The target was a DUF4258 domain-containing protein from Actinomycetota.

Target sequence: MTADYNFTVAGLRRVLSRDLSPAAVWQVLGSDRRVIRRADPYVLVIGISDTGDYLAVLVQPAGEDDGEDLGWDVVDARPLDEQEREAFNKITGRTP

Starting nanobody, numbered sequentially along the chain: EVQLVESGGGLVQAGGSLRLSCVASGITISNEIMAWYRQPPGNERDWVATIEGGSTRYADSVKGRFTVSRDNAKNTLYLQMNSLEPEDTATYYCWDVLYDIWGQGTLVTVSS

Predicted starting complex, target first:
Amino acid sequence: MTADYNFTVAGLRRVLSRDLSPAAVWQVLGSDRRVIRRADPYVLVIGISDTGDYLAVLVQPAGEDDGEDLGWDVVDARPLDEQEREAFNKITGRTP
Amino acid sequence: EVQLVESGGGLVQAGGSLRLSCVASGITISNEIMAWYRQPPGNERDWVATIEGGSTRYADSVKGRFTVSRDNAKNTLYLQMNSLEPEDTATYYCWDVLYDIWGQGTLVTVSS
């Protein structure tokens, strides 16, 4: 089952302010090659977009309504720096 | 390089007030999700407060006494601590969630 992700208003503004494509964020979130890091209550989803952009995408639980999970809010994203890209490639076995 | 540097800690009597600062460099924190944590002596880090855009959240133990804010012009996060009690004694850290970067901390000691 694919996880449900939605931008918060502030999250979309942050992503756009960093000159990042919302489509690239979706591609990272849907990628099979991801590195997940916890930053409770936040989760960082790290991956590569279809166009080769390495992103860290920050998500949080959207909460519950009557005990039903509302999925995940996308609250921010950023590109990886060179050291982070190298680390990601080593962890996932990717060569640039 | 992204760095956070806390300051403003010190010795204060119970009932007193203190304002902590966290100066950021290498990033602009104006809309960042930022948090304050504290580590009491011999204990784990405990969450204190989070600021996300215009919204703030606080641990129950500090609600009504502590206020987090930021000054975008100075790229600085603040924690205003009022009505301090000895149990507030800790090293206080600021944290940028997205970059997963912590400051080195500033010690607050509250004497009875």

All structures and binding outcomes here are computed predictions, with no affinity measurements behind them.

The first step, I33->W/Y99->R, was predicted to be beneficial and became the reference. In CDR1, I33 had touched target Y42 and V75. As the pose shifted, the larger indole spread over target L44, A56, L58 and D76 to R78, hydrogen-bonding to D76. In CDR3, Y99 had rested on target R78, whereas R99 formed a salt bridge with target E84 despite lying near R78's like charge. Either mutation could have supplied the gain.

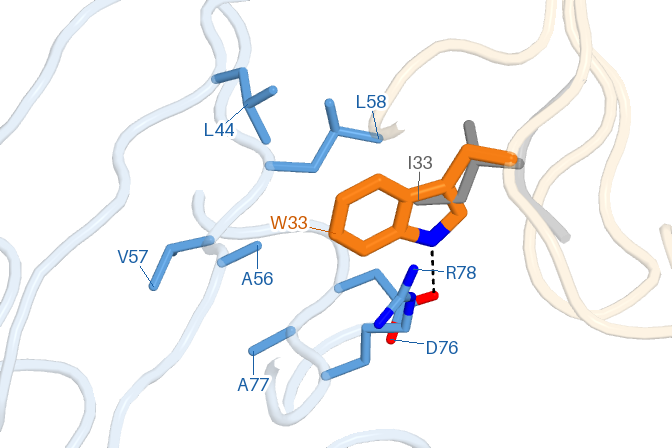
I33->W beside target L44, L58, D76 and R78, with the old binder laid onto the new pose, the old side chain gray, the new one orange and target residues blue. Dashes in these pictures mark polar contacts in a single prediction; a bond that most other predictions lack is treated as absent in the text.

W95->F/R99->S was inferior by the score. In CDR3, F95 lay against target A39 just as the tryptophan had, but S99 gave up the salt bridge to target E84 and only grazed R37. Binder E52 and S55 also lost their bonds to target R14. These polar losses may explain the drop.

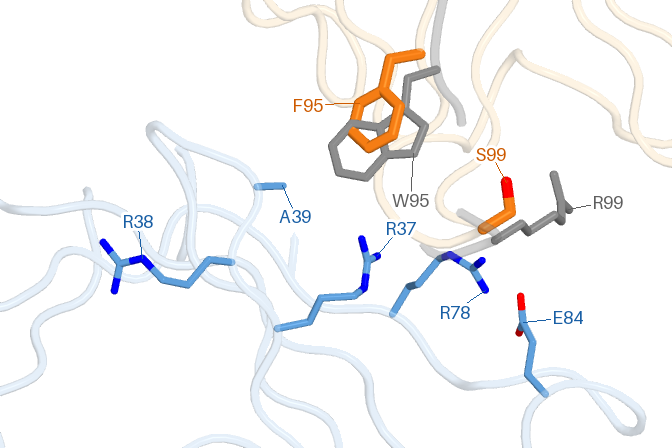
W95->F/R99->S with target R37, A39, R78 and E84.

V97->I/D100->W, both in CDR3, was predicted to be helpful and was carried forward. V97 had made a backbone hydrogen bond to target R37; after another shift in pose, I97 sat against target Y42 and L58. D100 had touched only target R37, while W100 covered R37, R38, A39 and L44. A broad ring plausibly suited this mix of small nonpolar groups and arginine stems.

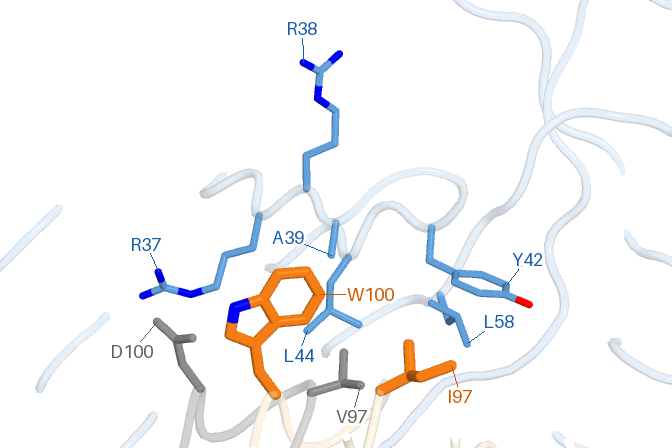
V97->I/D100->W with target R37, A39, Y42, L44 and L58.

The reversion I97->V was predicted to be neutral, so the reference kept isoleucine. Valine reached the same target residues, Y42 and L58. The extra carbon apparently mattered little, which pointed to W100 as the main source of the previous gain.

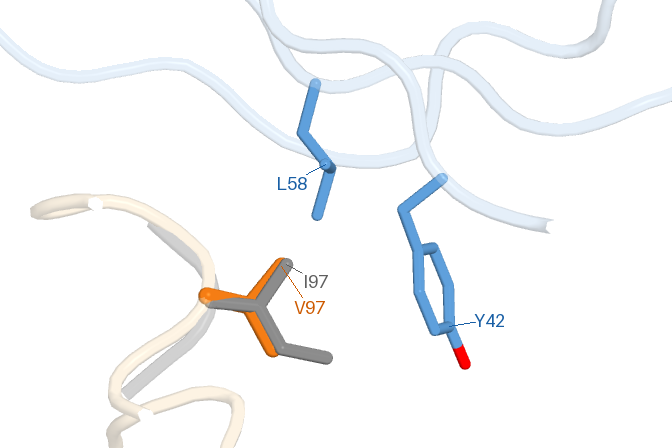
I97->V with target Y42 and L58.

E32->D/I97->T was predicted to be deleterious. In CDR1, E32 had formed a salt bridge with target R18 while lying near the like-charged D76, and the shorter aspartate held no stable contact. T97 kept target L58 but lost Y42. Shorter reach at one position and added polarity at the other could each have contributed.

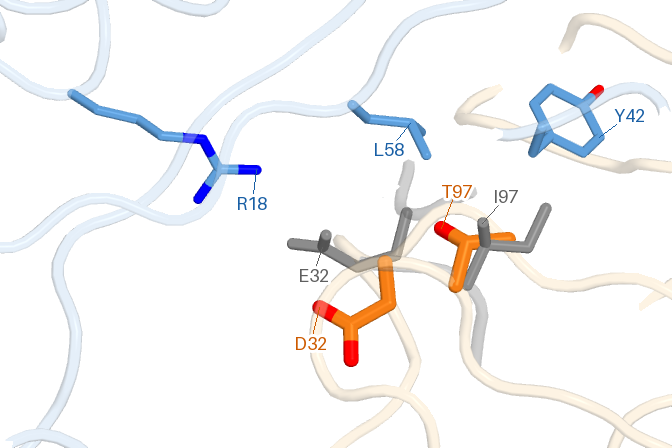
E32->D/I97->T with target R18, Y42 and L58.

With T50->N/R99->S, the design was far inferior by the score. T50, in CDR2, had both lain against and hydrogen-bonded to target Y42, and R99 had rested along target R78. The variant could not be placed on the target with confidence, so there were no new contacts to interpret.

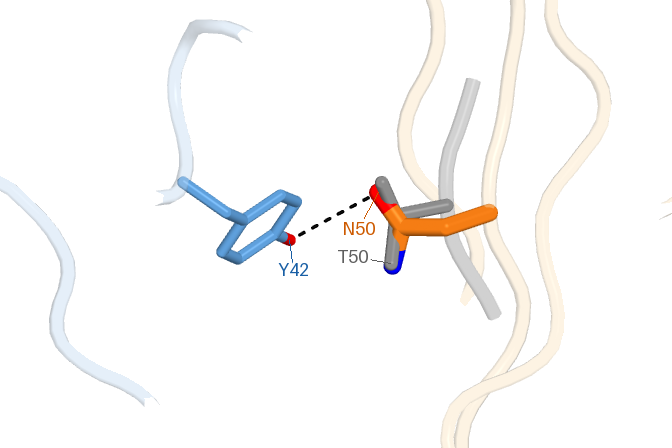
T50->N with target Y42.

The CDR2 pair T50->I/R57->K was predicted to be harmful. I50 touched target P41 and Y42 but had no hydroxyl to bond with the tyrosine. K57 exchanged arginine's hydrogen bonds to target Y42 and Q60 for a salt bridge with E64. The new contacts seemingly did not make up for the hydrogen bonds lost around Y42.

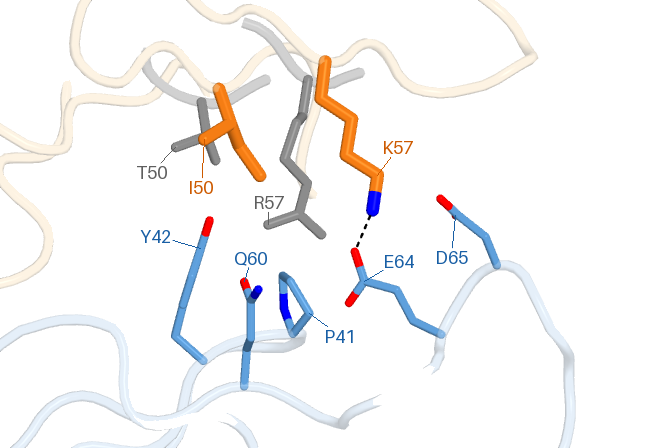
T50->I/R57->K with target P41, Y42, Q60 and E64.

E52->S/L98->E was predicted to be strongly deleterious. In CDR2, E52 had formed a salt bridge with target R14, whereas serine made no lasting contact. In CDR3, L98 had lain across target D76, A77 and R78. E98 kept the backbone hydrogen bond to R78 and paired with target R18, but it brought a negative charge next to D76, and binder E32 lost its own bridge to R18. Both that repulsion and the loss at R14 were plausible costs.

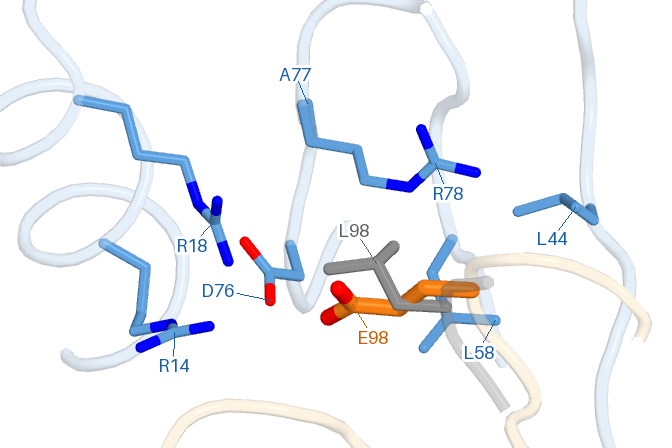
L98->E with target R14, R18, D76 and R78.

W33->T/R99->E proved inferior by the score. W33 had covered target Y42, L58, V75 and D76 and hydrogen-bonded to D76; threonine offered only a hydrogen bond to target R14. E99 turned the like-charge pairing with target R78 into a salt bridge. That looked favorable, so losing the indole was the likelier cause, though neither mutation was tested alone.

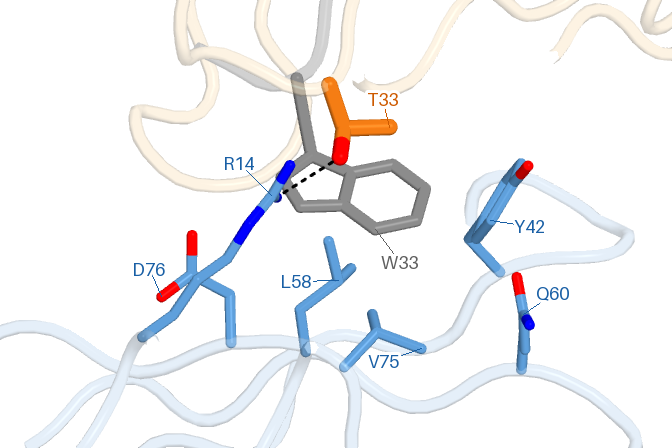
W33->T with target R14, Y42, L58, V75 and D76.

E52->L/W100->N was predicted to be harmless but brought no gain, and the reference stayed. L52 left target R14 for Y42 and L58, while N100 kept only target R37 from the tryptophan's wide patch. The pose shifted, and binder E32 paired with target R78 instead of R18. New nonpolar contact may have offset the lost ring, so W100 was not indispensable in every arrangement.

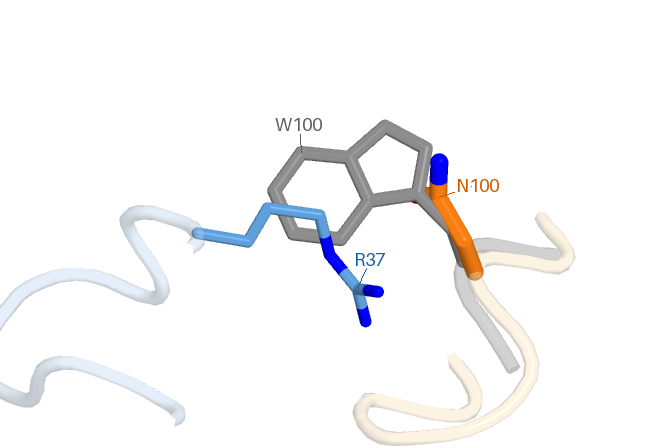
W100->N with target R37, the old binder laid onto the new pose.

On its own, W95->Y was superior by the score, and it entered the reference. Both rings lay against target A39, so the local contact did not explain the gain. Nearby, binder R99 gained a salt bridge with target E84, W100 reached target I46 and framework W102 met target A39, although binder E32 lost its bridge to R18. The smaller ring may have let its neighbors settle more closely.

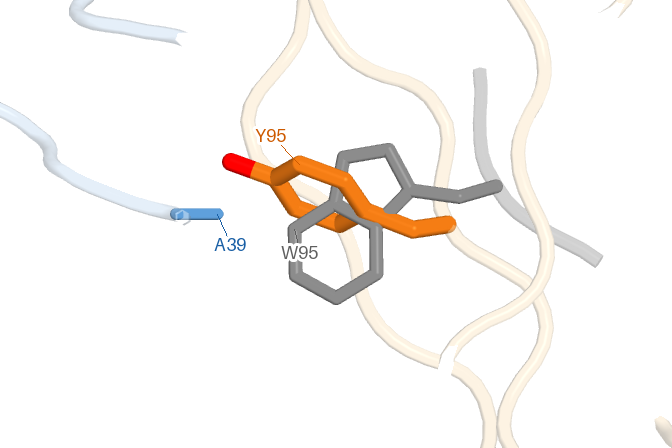
W95->Y with target A39.

L98->A/W100->D was predicted to be very harmful. L98 had contacted target L58 and D76 and made a backbone hydrogen bond to R78, whereas alanine only brushed the surface. D100 formed a salt bridge with target R37 but gave up the tryptophan's contacts with L44, I46 and L80, and the pose moved. One ion pair apparently could not replace two large hydrophobic side chains.

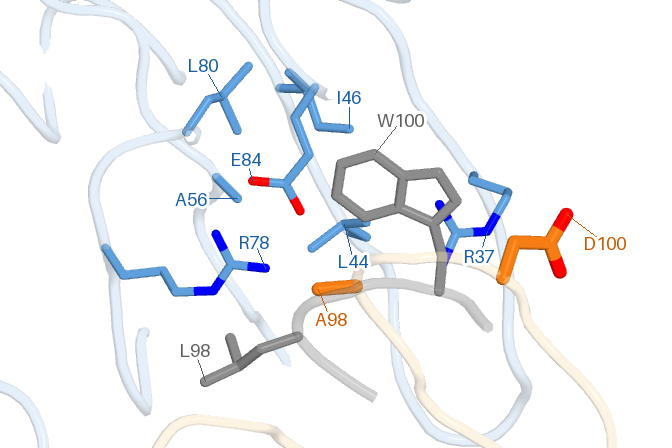
L98->A/W100->D with target R37, L44, I46, R78 and L80.

Y95->E/W100->S also scored as far inferior. E95 did not hold the ring's place on target A39, and S100 scarcely reached target R37. The pose shifted, and binder Y37 lost its hydrogen bond to the A39 backbone. Removing both aromatics probably left this largely nonpolar stretch uncovered.

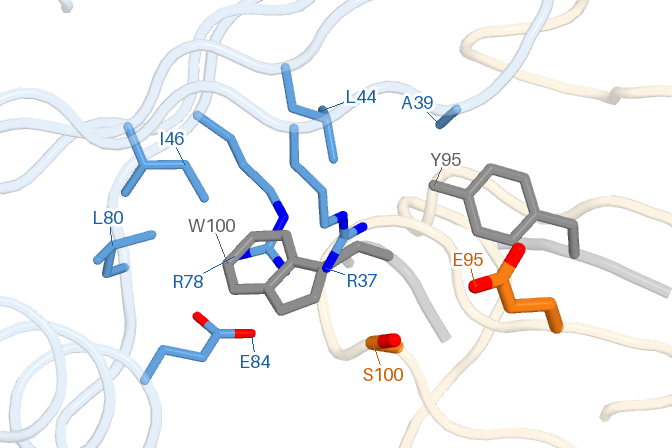
Y95->E/W100->S with target R37, A39, L44, I46 and L80.

For W33->T/T50->K, the prediction was strongly deleterious. T33 preserved the hydrogen bond to target D76 but none of the indole's packing. K50 touched target Y42 without hydrogen-bonding to it, and binder R57 lost its bond to target Q60. The result suggested that a bond to D76 was not enough at position 33, though the lysine may have shared the cost.

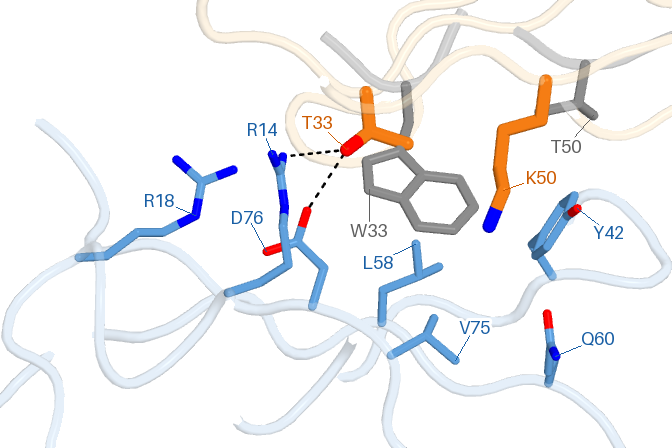
W33->T/T50->K with target Y42, L58, Q60, V75 and D76.

The single mutation I97->N was predicted to be harmful. Asparagine still contacted target Y42 and L58, so the partners were unchanged. Since valine had been tolerated earlier, the likely problem was placing a polar amide against an aromatic ring and a leucine.

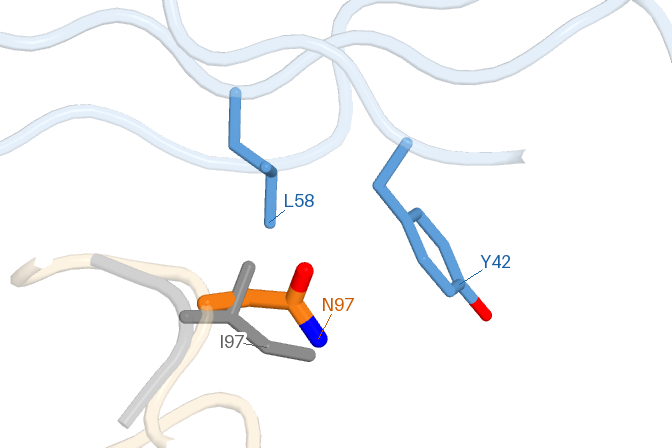
I97->N with target Y42 and L58.

W33->I/W100->K came out far inferior by the score. I33 touched only target R14 and V75, with no hydrogen bond to D76. K100 kept target L44 but lost I46 and L80 and placed a positive charge near R37. Binder R99 also lost its contacts with target R78 and E84. Reduced coverage at both tryptophan sites, together with charge repulsion, probably accounted for the fall.

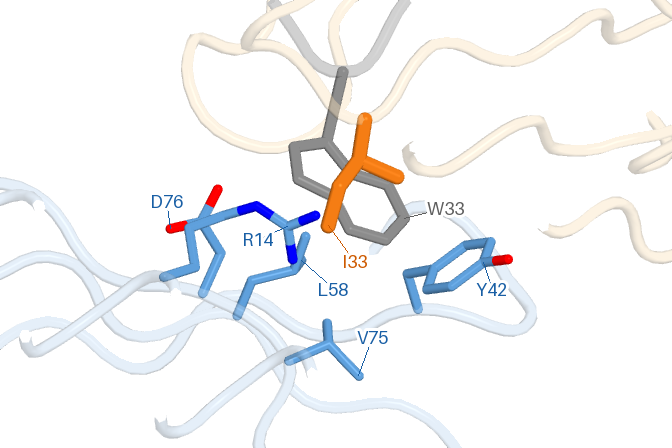
W33->I with target R14, Y42, L58, V75 and D76.

E52->L/Y95->N was predicted to be deleterious. L52 touched target R14 and L58 but could not form the salt bridge, and N95 found no stable partner in place of target A39. The pose shifted, again costing binder Y37 its bond to the A39 backbone. E52->L had been part of a neutral step before, which cast suspicion on the loss of the ring at 95 without proving it.

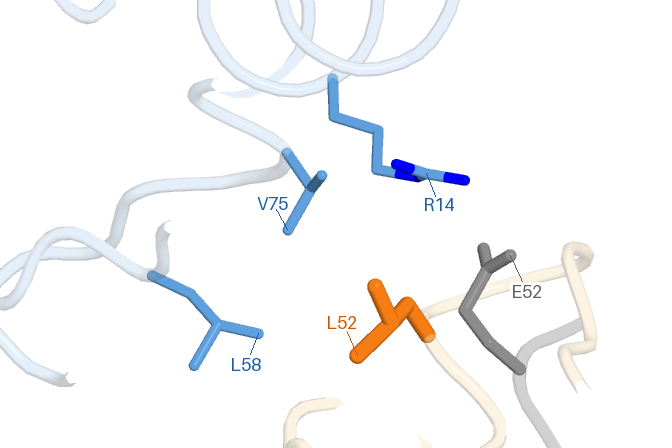
E52->L with target R14, L58 and V75.

The best design overall was the reference obtained with W95->Y, carrying I33->W/W95->Y/V97->I/Y99->R/D100->W. It was far superior to the start by the score, and its interface was predicted with confidence.

Final sequence: EVQLVESGGGLVQAGGSLRLSCVASGITISNEWMAWYRQPPGNERDWVATIEGGSTRYADSVKGRFTVSRDNAKNTLYLQMNSLEPEDTATYYCYDILRWIWGQGTLVTVSS

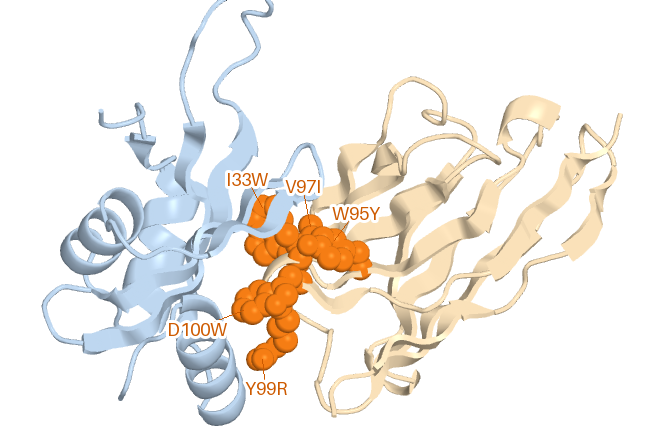
The whole final complex, with the target pale blue, the binder pale orange and the side chains that differ from the start as orange spheres.

Overall, the predictions favored covering the target's strands with aromatic and aliphatic side chains. Binder W33 spanned target Y42, L58 and V75 and hydrogen-bonded to D76, while W100 covered target R37, L44, I46 and L80. Position 95 did best with a ring on target A39, tyrosine outscoring tryptophan. Position 97 preferred a branched hydrophobic residue against target Y42 and L58, and L98 lay alongside with its backbone bonded to target R78. The favored polar contacts joined binder T50 to target Y42, E52 to R14, R57 to Q60, and R99 to D81 and E84, although these positions were only changed in pairs with other mutations.

The predictions disfavored polar residues at 95 and 97, smaller side chains at 33 and, usually, loss of the ring at 100. Variants that put an acid at 98 near target D76 or a lysine at 100 near target R37 also scored poorly, and those that traded broad packing for a new salt bridge did not come out ahead.